Scientist: The target is an RNase H type-1 domain-containing protein from Globicatella, possibly just one domain of it: MVKIYTDAAFDPNKKMAAIVTLYHQSNERFQFSEFVPQIEDNHQAEFKAMILCLEKLIQQQLLDQLCQIYSDSKIVISSIEKEYVKDERYQPYLNKILSLKKNFSLIFFNWIPEKQNLAADQLAKSVLHKHIKAIKK

The starting minibinder has 84 residues: SLAERVRPFLRRIAFNLRRMIARMSLAEAEERVREVQPNVIRYIRRFYAWNGDDHGSPEERDELIQEARRVMAEILEESVRERQ

Predicted complex (target, then binder):
């Protein structure tokens, strides 16, 4: 079994984000991050963080593990479980997530409060801050 | 119906779980089933909560939860027999 945490940090003024995936396996910590130079809102960033998560799990060959995905985004988790999102801004992200999900044997999605997702939150904010600082130069 | 959407999910989970545990010890297989069962039950409850007013009933949900419990018990019983 692998427990995987995902999160996003979003700058509403610059319309930029950082997205992250964290998990532990065999007493090692694995982390992945990506800077997103243009994105409309925090919900799109959270959806994109889930896409990164699933893509990295496929690349790391974790498809035959029991995967427990944790996110503090209620809209992302509920949309995946319903296989539906009303807002058309999020439909392309959900469609991609559902396509990627088909590759997994045993995968479950779990909502958690933000205070239970602190490591992912801190990594996302650190990555975002680094890129924003670099752009100013 | 919601049952028509849930039963294929339960069958897929059961198929994949059987494949996953086939190469495990009995103790490891039991642990894996213990980890999967509450997630399956939670999914069924959430699916009915999200979709249930027009398309499903609490009685139908509870029947599927009991079916999920039976399926998990069958997987464990099969695992014992296969290791004897």
């Amino acid at each position: 079994m692998v427990k995987i945490y995902t999160d996003a940090a979003f700058d509403p003024n610059k319309k930029m984000a950082a997205i992250v995936t964290l998990y532990h396996q065999s007493n090692e910590r694995f982390q992945f991050s990506e800077f997103v130079p243009q994105i409309e809102d925090n919900h799109q960033a959270e959806f994109k963080a889930m896409i990164l998560c699933l893509e990295k799990l496929i690349q790391q060959q974790l498809l035959d593990q029991l995967c427990q995905i944790y996110s503090d985004s209620k809209i992302v988790i509920s949309s995946i479980e319903k296989e539906y999102v009303k807002d058309e801004r999020y439909q392309p992200y959900l469609n991609k997530i559902l396509s990627l999900k088909k590759n997994f044997s045993l995968i479950f999605f779990n909502w958690i409060p933000e205070k239970q997702n602190l490591a992912a939150d801190q990594l996302a904010k650190s990555v975002l801050h680094k890129h924003i600082k670099a752009i100013k130069k | 119906s919601l049952a028509e959407r849930v039963r294929p999910f339960l069958r897929r989970i059961a198929f994949n779980l059987r494949r996953m545990i086939a190469r495990m010890s009995l103790a490891e297989a039991e642990e894996r089933v213990r980890e999967v069962q509450p997630n399956v039950i939670r999914y069924i409850r959430r699916f009915y909560a999200w979709n249930g007013d027009d398309h499903g009933s609490p009685e139908e949900r509870d029947e599927l939860i009991q079916e999920a419990r039976r399926v998990m018990a069958e997987i464990l019983e099969e695992s014992v027999r296969e290791r004897q």

Where do they meet?

Colleague: Binder helices 1 and 2 cover the target's strand residues Leu106 and Phe108 and nearby loop residue Leu66. Helix 2 also reaches Met1 and a target helix bearing Glu81. Among the residues we discuss, Met1 and everything from Asp64 onward belong to the target, the rest to the binder. All structures and outcomes here are computed predictions, with nothing measured in a lab. Each round modifies the template, meaning the best design so far.

Scientist: The first round combines I13V, L17S and R32Y. Ile13 and Leu17 in helix 1 pack against target Leu106, Ile13 also against Phe108, while Arg32 in helix 2 grazes Met1. What happens?

Colleague: The set is expected to hurt. Tyr32 reaches Leu66, but Val13 and Ser17 only brush Leu106, probably leaving the hydrophobic patch poorly covered.

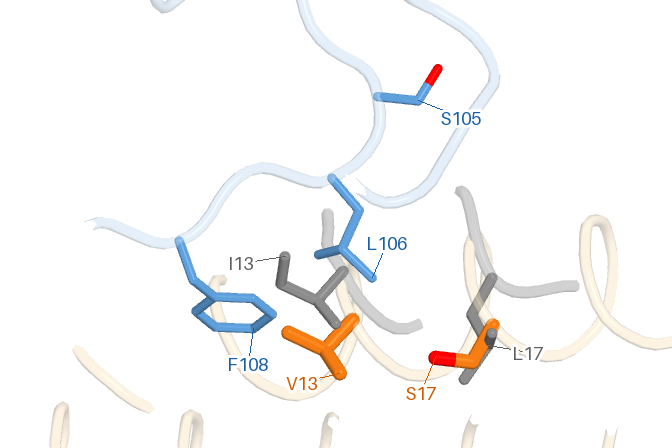
I13V and L17S near target Leu106 and Phe108, with old side chains gray, new ones orange and target residues blue. These views use one predicted model apiece and draw its polar contacts as dashes; the text follows the consensus of the predictions, so the two can differ.

Scientist: What about R42I, where the helix 2 arginine hydrogen-bonds to target Asn110?

Colleague: That should hurt. Ile42 makes no lasting contact, and its hydrocarbon side chain cannot replace the bond. Binder Trp50 also loses its hydrogen bond to Glu81.

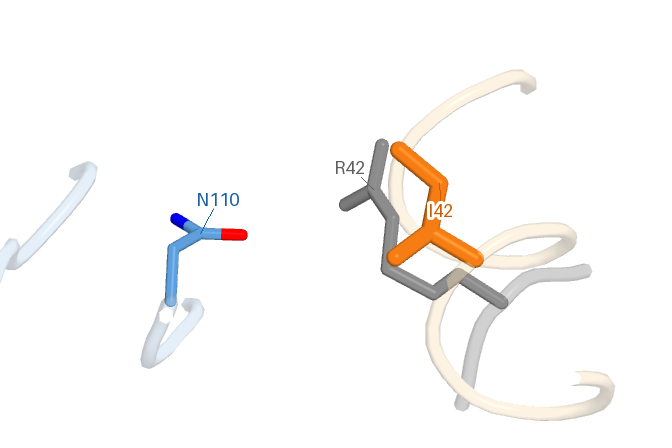
R42I beside target Asn110.

Scientist: Next come R12I and V40P. Arg12 in helix 1 skims target Lys102 and Phe104, and Val40 in helix 2 rests on Phe108.

Colleague: Together they are expected to hurt badly. No reliable binding arrangement emerges. Proline may disrupt helix 2, though its effect isn't isolated.

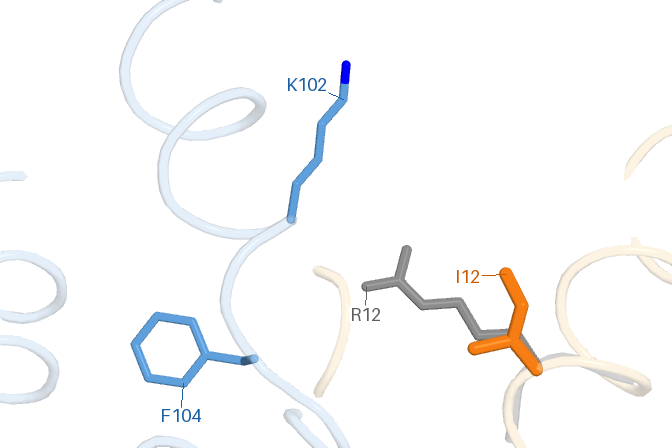
R12I near target Lys102 and Phe104, with the variant laid onto the earlier pose.

Scientist: And V33I, at a helix 2 position without steady target contact?

Colleague: Little change is predicted. Isoleucine doesn't engage the target either.

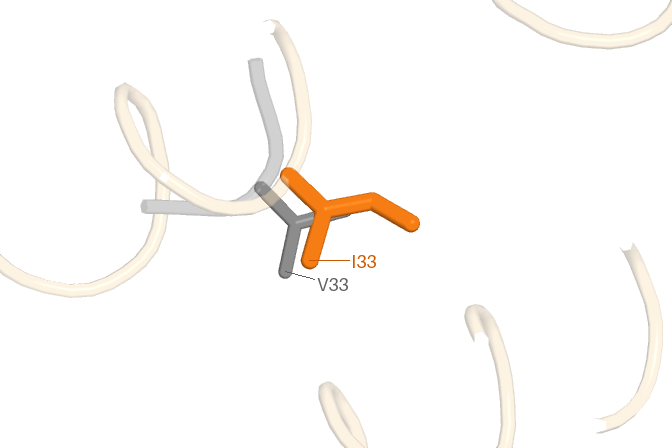
V33I, with no target residue close enough to draw.

Scientist: Take E35S with R46A, both in helix 2. Glu35 lies against target Met1. Arg46 packs and forms a salt bridge with Glu81, and hydrogen-bonds to the Phe109 backbone.

Colleague: Expect this pair to hurt severely. The binder shifts, Ser35 makes only glancing contacts, and Ala46 holds nothing. Losing arginine's charge and reach is a plausible cause.

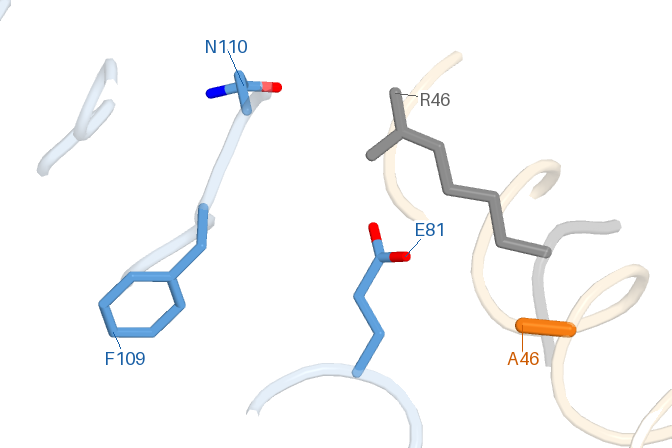
R46A near target Glu81, Phe109 and Asn110.

Scientist: How does R12Q fare, given Arg12's light contact with target Lys102 and Phe104?

Colleague: It is expected to hurt. Gln12 loses touch, and Trp50's bond to Glu81 disappears. Arginine may contribute more than its faint contacts suggest.

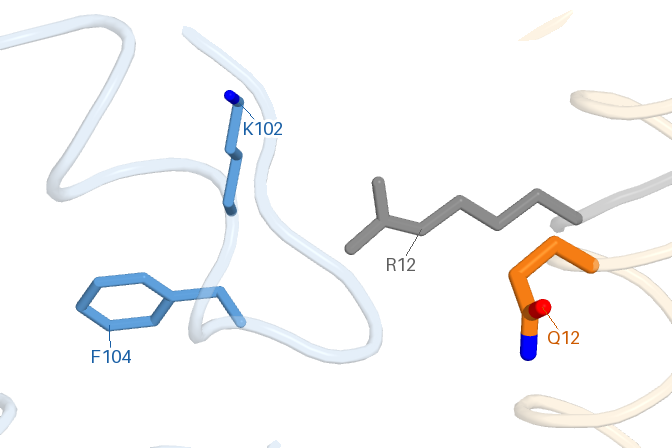
R12Q near target Lys102 and Phe104.

Scientist: Now R5P, R12E and F47W. Arg5 in helix 1 brushes target Lys82, Arg12 skims Lys102 and Phe104, and Phe47 in helix 2 grazes Glu81.

Colleague: The prediction is that they hurt greatly, and the binder's placement becomes uncertain. A helical proline or an acid near Lys102 could be responsible.

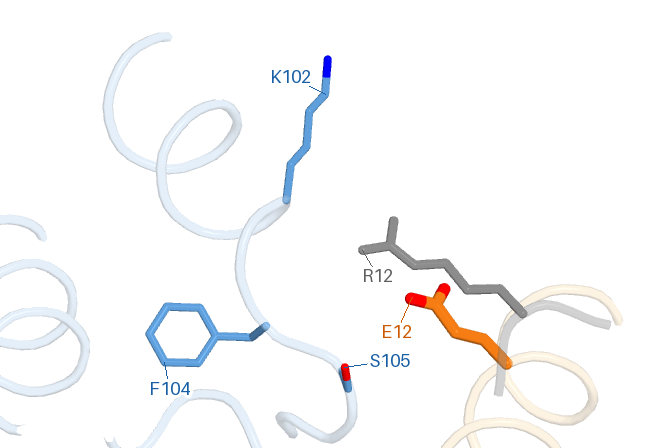
R12E near target Lys102, Phe104 and Ser105.

Scientist: Suppose R12E comes with R46E, replacing both the arginine near target Lys102 and the one bridging to Glu81?

Colleague: That is expected to hurt. Glu12 has no stable partner, and Glu46 hardly meets Glu81, which probably repels it.

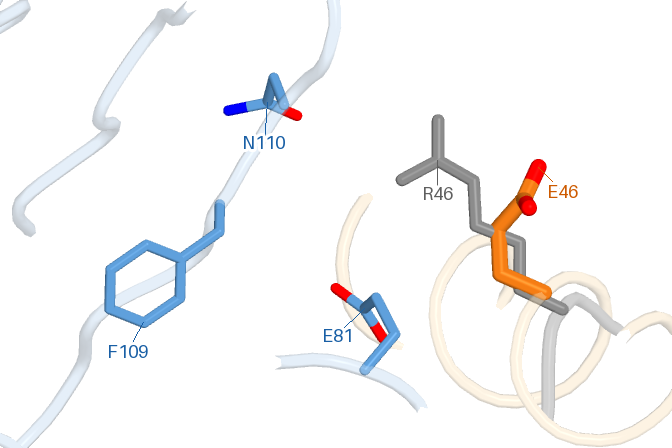
R46E near target Glu81, Phe109 and Asn110.

Scientist: What does R12L do to the arginine's slight hold on target Lys102 and Phe104?

Colleague: Overall, it should neither help nor hurt. The binder sits differently, with Leu12 against Gln68, so this says little about leucine in the original arrangement. The template stays.

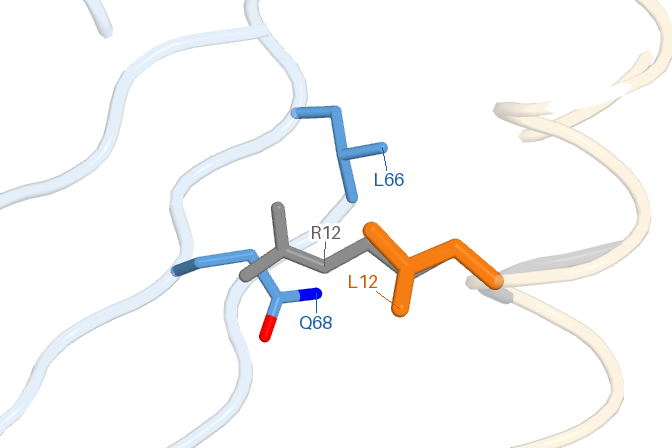
R12L with target Leu66 and Gln68, the old binder laid onto the new pose.

Scientist: And R5M, where arginine just reaches target Lys82?

Colleague: The predicted result is about even. Met5 has no lasting contact, suggesting that little depended on that touch.

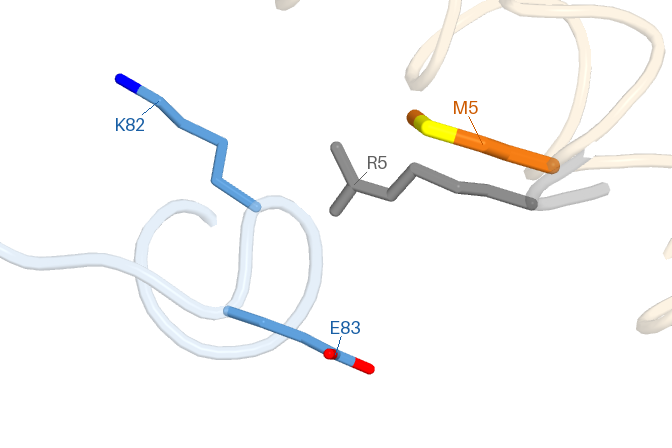
R5M near target Lys82 and Glu83.

Scientist: Then R32L, replacing the arginine that grazes target Met1?

Colleague: This swap is expected to help, and it enters the template. Leu32 nestles against Leu66 and Leu106, probably extending the hydrophobic interface. Elsewhere, binder Arg19 gains a hydrogen bond to Ser105, Arg42 takes over the Phe109 backbone bond from Arg46, and Trp50 loses its bond to Glu81.

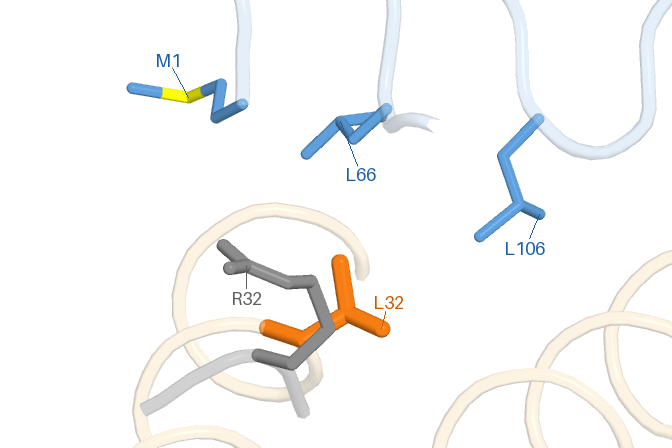
R32L with target Met1, Leu66 and Leu106.

Scientist: How about W50Y? That helix 2 tryptophan now leans on target Lys82.

Colleague: No real difference is expected, so tryptophan stays. Tyr50 covers Ser78, Glu81 and Lys82 and hydrogen-bonds to Glu81, but Arg42's lost backbone bond may offset this.

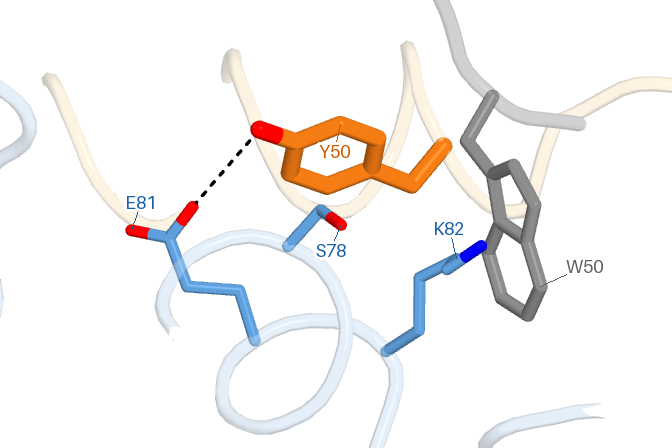
W50Y with target Ser78, Glu81 and Lys82.

Scientist: Consider R5K, N39A and V40S. Arg5 brushes target residues 81 to 83. In helix 2, Asn39 hydrogen-bonds to Gln68 and packs against Phe108, which Val40 now only grazes.

Colleague: The trio is expected to help, and all three carry forward. Lys5 makes no steady contact, Ala39 still meets Phe108, and Ser40 brushes it. Binder Phe9 gains Phe108, Tyr43 gains Glu81, and Arg46 recovers the Phe109 bond, though Leu17 leaves Leu106. Smaller side chains may let the helices settle better, but no single swap can be credited.

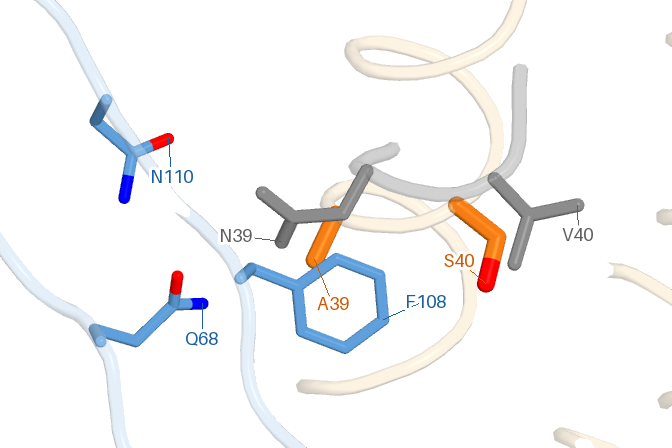
N39A and V40S near target Gln68, Phe108 and Asn110.

Scientist: What of R19L with R46K? Arg19 in helix 1 forms a salt bridge with target Asp64 and a hydrogen bond to Ser105. Arg46 holds Glu81 and the Phe109 backbone.

Colleague: They are expected to hurt a great deal. Leu19 loses both partners, and Lys46 merely rests against Glu81. Arginine's branched tip likely links partners that these replacements cannot, though the blame can't be divided.

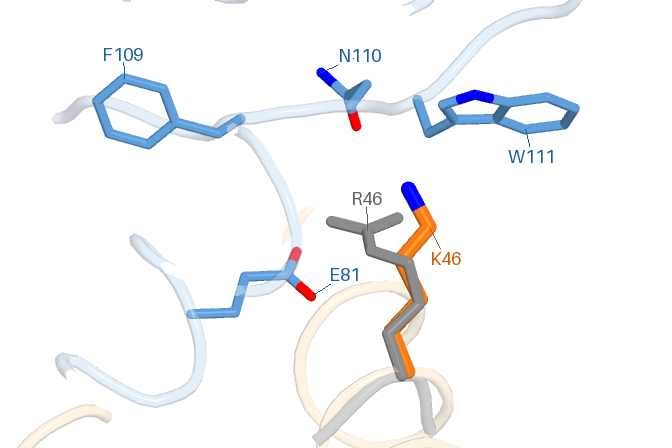
R46K near target Glu81, Phe109 and Asn110.

Scientist: Now R34A joins W50Y. Arg34 in helix 2 has no steady target contact, while Trp50 currently covers Ser78, Glu81 and Lys82 and hydrogen-bonds to Glu81.

Colleague: The pair should help, and both join the template. Tyr50 keeps those contacts, Ala34 makes none, and Leu17 returns to Leu106. W50Y alone was neutral on an earlier template, and the contacts don't clearly explain this gain.

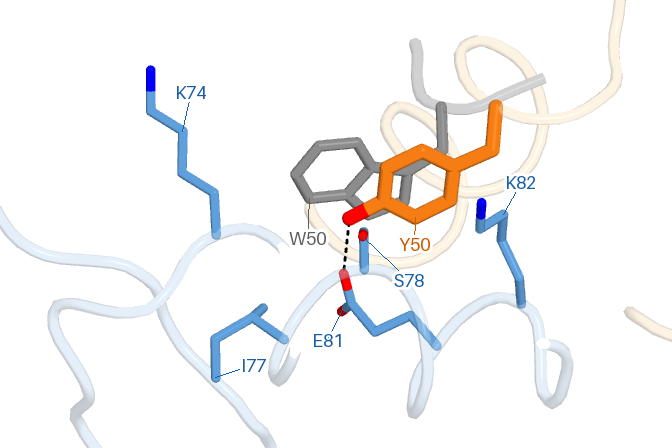
W50Y with target Ser78, Glu81 and Lys82.

Scientist: And I13V with F47Q? Ile13 sits on target Leu106, and Phe47 skims Glu81.

Colleague: They are predicted to make little difference, so neither is kept. Val13 retains Leu106, and Gln47 bonds to Glu81's backbone. Binder Arg12, however, loses the backbone bonds it has acquired to Lys102 and Phe104, so gains and losses may cancel.

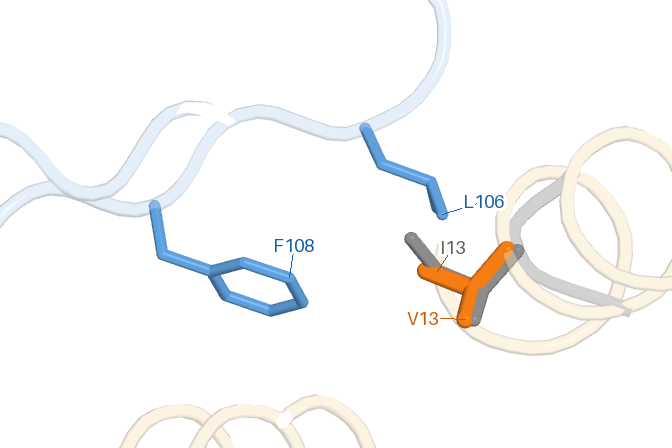
I13V near target Leu106 and Phe108.

Scientist: What about E35N, with Glu35 against target Met1 and Leu66?

Colleague: It looks neutral in the prediction. Asn35 keeps only Met1, suggesting that the charge and the Leu66 contact are dispensable.

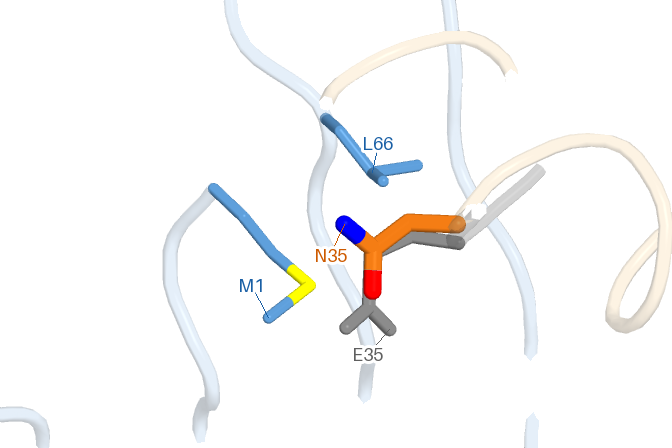
E35N near target Met1 and Leu66.

Scientist: Take V36I and Y50Q. Val36 in helix 2 packs against target Leu66 and Phe108, and Tyr50 spans Ser78, Glu81 and Lys82.

Colleague: This combination is expected to hurt sharply. Ile36 adds Leu106, but Leu17 and Leu32 lose it. Gln50 still hydrogen-bonds to Glu81 without packing against it. Crowding, loss of the ring, or both could explain it.

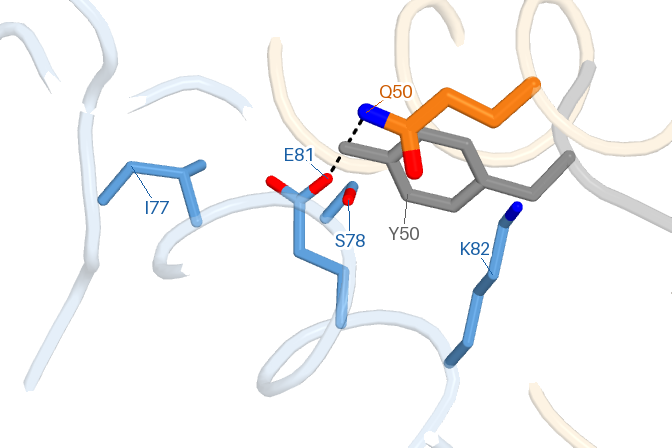
Y50Q with target Ser78, Glu81 and Lys82.

Scientist: And R19V with E35K? Arg19 holds target Asp64 and Ser105, and Glu35 lies on Met1 and Leu66.

Colleague: Expect them to hurt considerably. Val19 loses both partners, Lys35 keeps only Met1, and Tyr50's bond to Glu81 goes. The missing salt bridge is a likely contributor, though lysine may matter too.

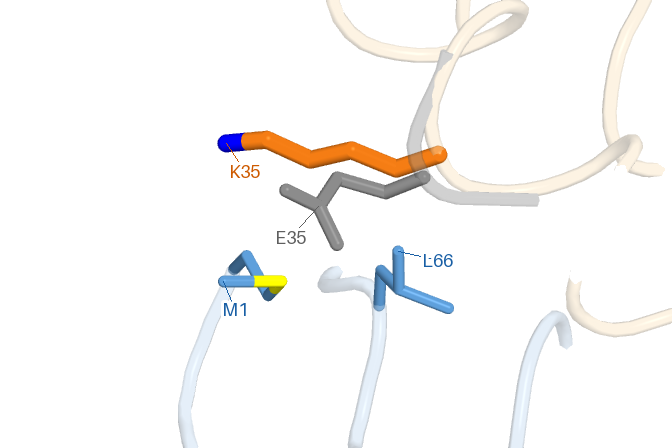
E35K near target Met1 and Leu66.

Scientist: Which design comes out best overall?

Colleague: The one carrying R5K, R32L, R34A, N39A, V40S and W50Y. It is predicted to be far better than the start, with a confidently modelled interface: SLAEKVRPFLRRIAFNLRRMIARMSLAEAEELVAEVQPASIRYIRRFYAYNGDDHGSPEERDELIQEARRVMAEILEESVRERQ

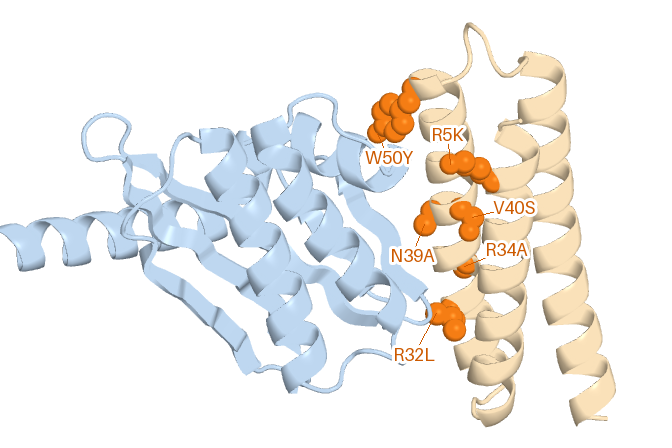
The final complex, with the target pale blue, the binder pale orange and side chains that differ from the start as orange spheres.

Scientist: So what does this target want from a binder?

Colleague: The predictions favor hydrophobic cover over target Leu66, Leu106 and Phe108, supplied by binder Phe9, Ile13, Leu17, Met20, Leu32 and Val36. Leu32 has the clearest support, and small residues at 39 and 40 fit alongside.

Around that patch, they favor polar anchors: Arg46 for Glu81 and the Phe109 backbone, Arg19 for Asp64 and Ser105, Arg12 for the Lys102 and Phe104 backbones, and Asn16 for the Ser105 backbone. Position 50 suits an aromatic ring that can hydrogen-bond to Glu81, and Arg42 fares better than isoleucine.

They disfavor helical prolines, an acid facing Glu81, serine at 17 and replacing Arg19 or Arg46, although those warnings all come from combined swaps.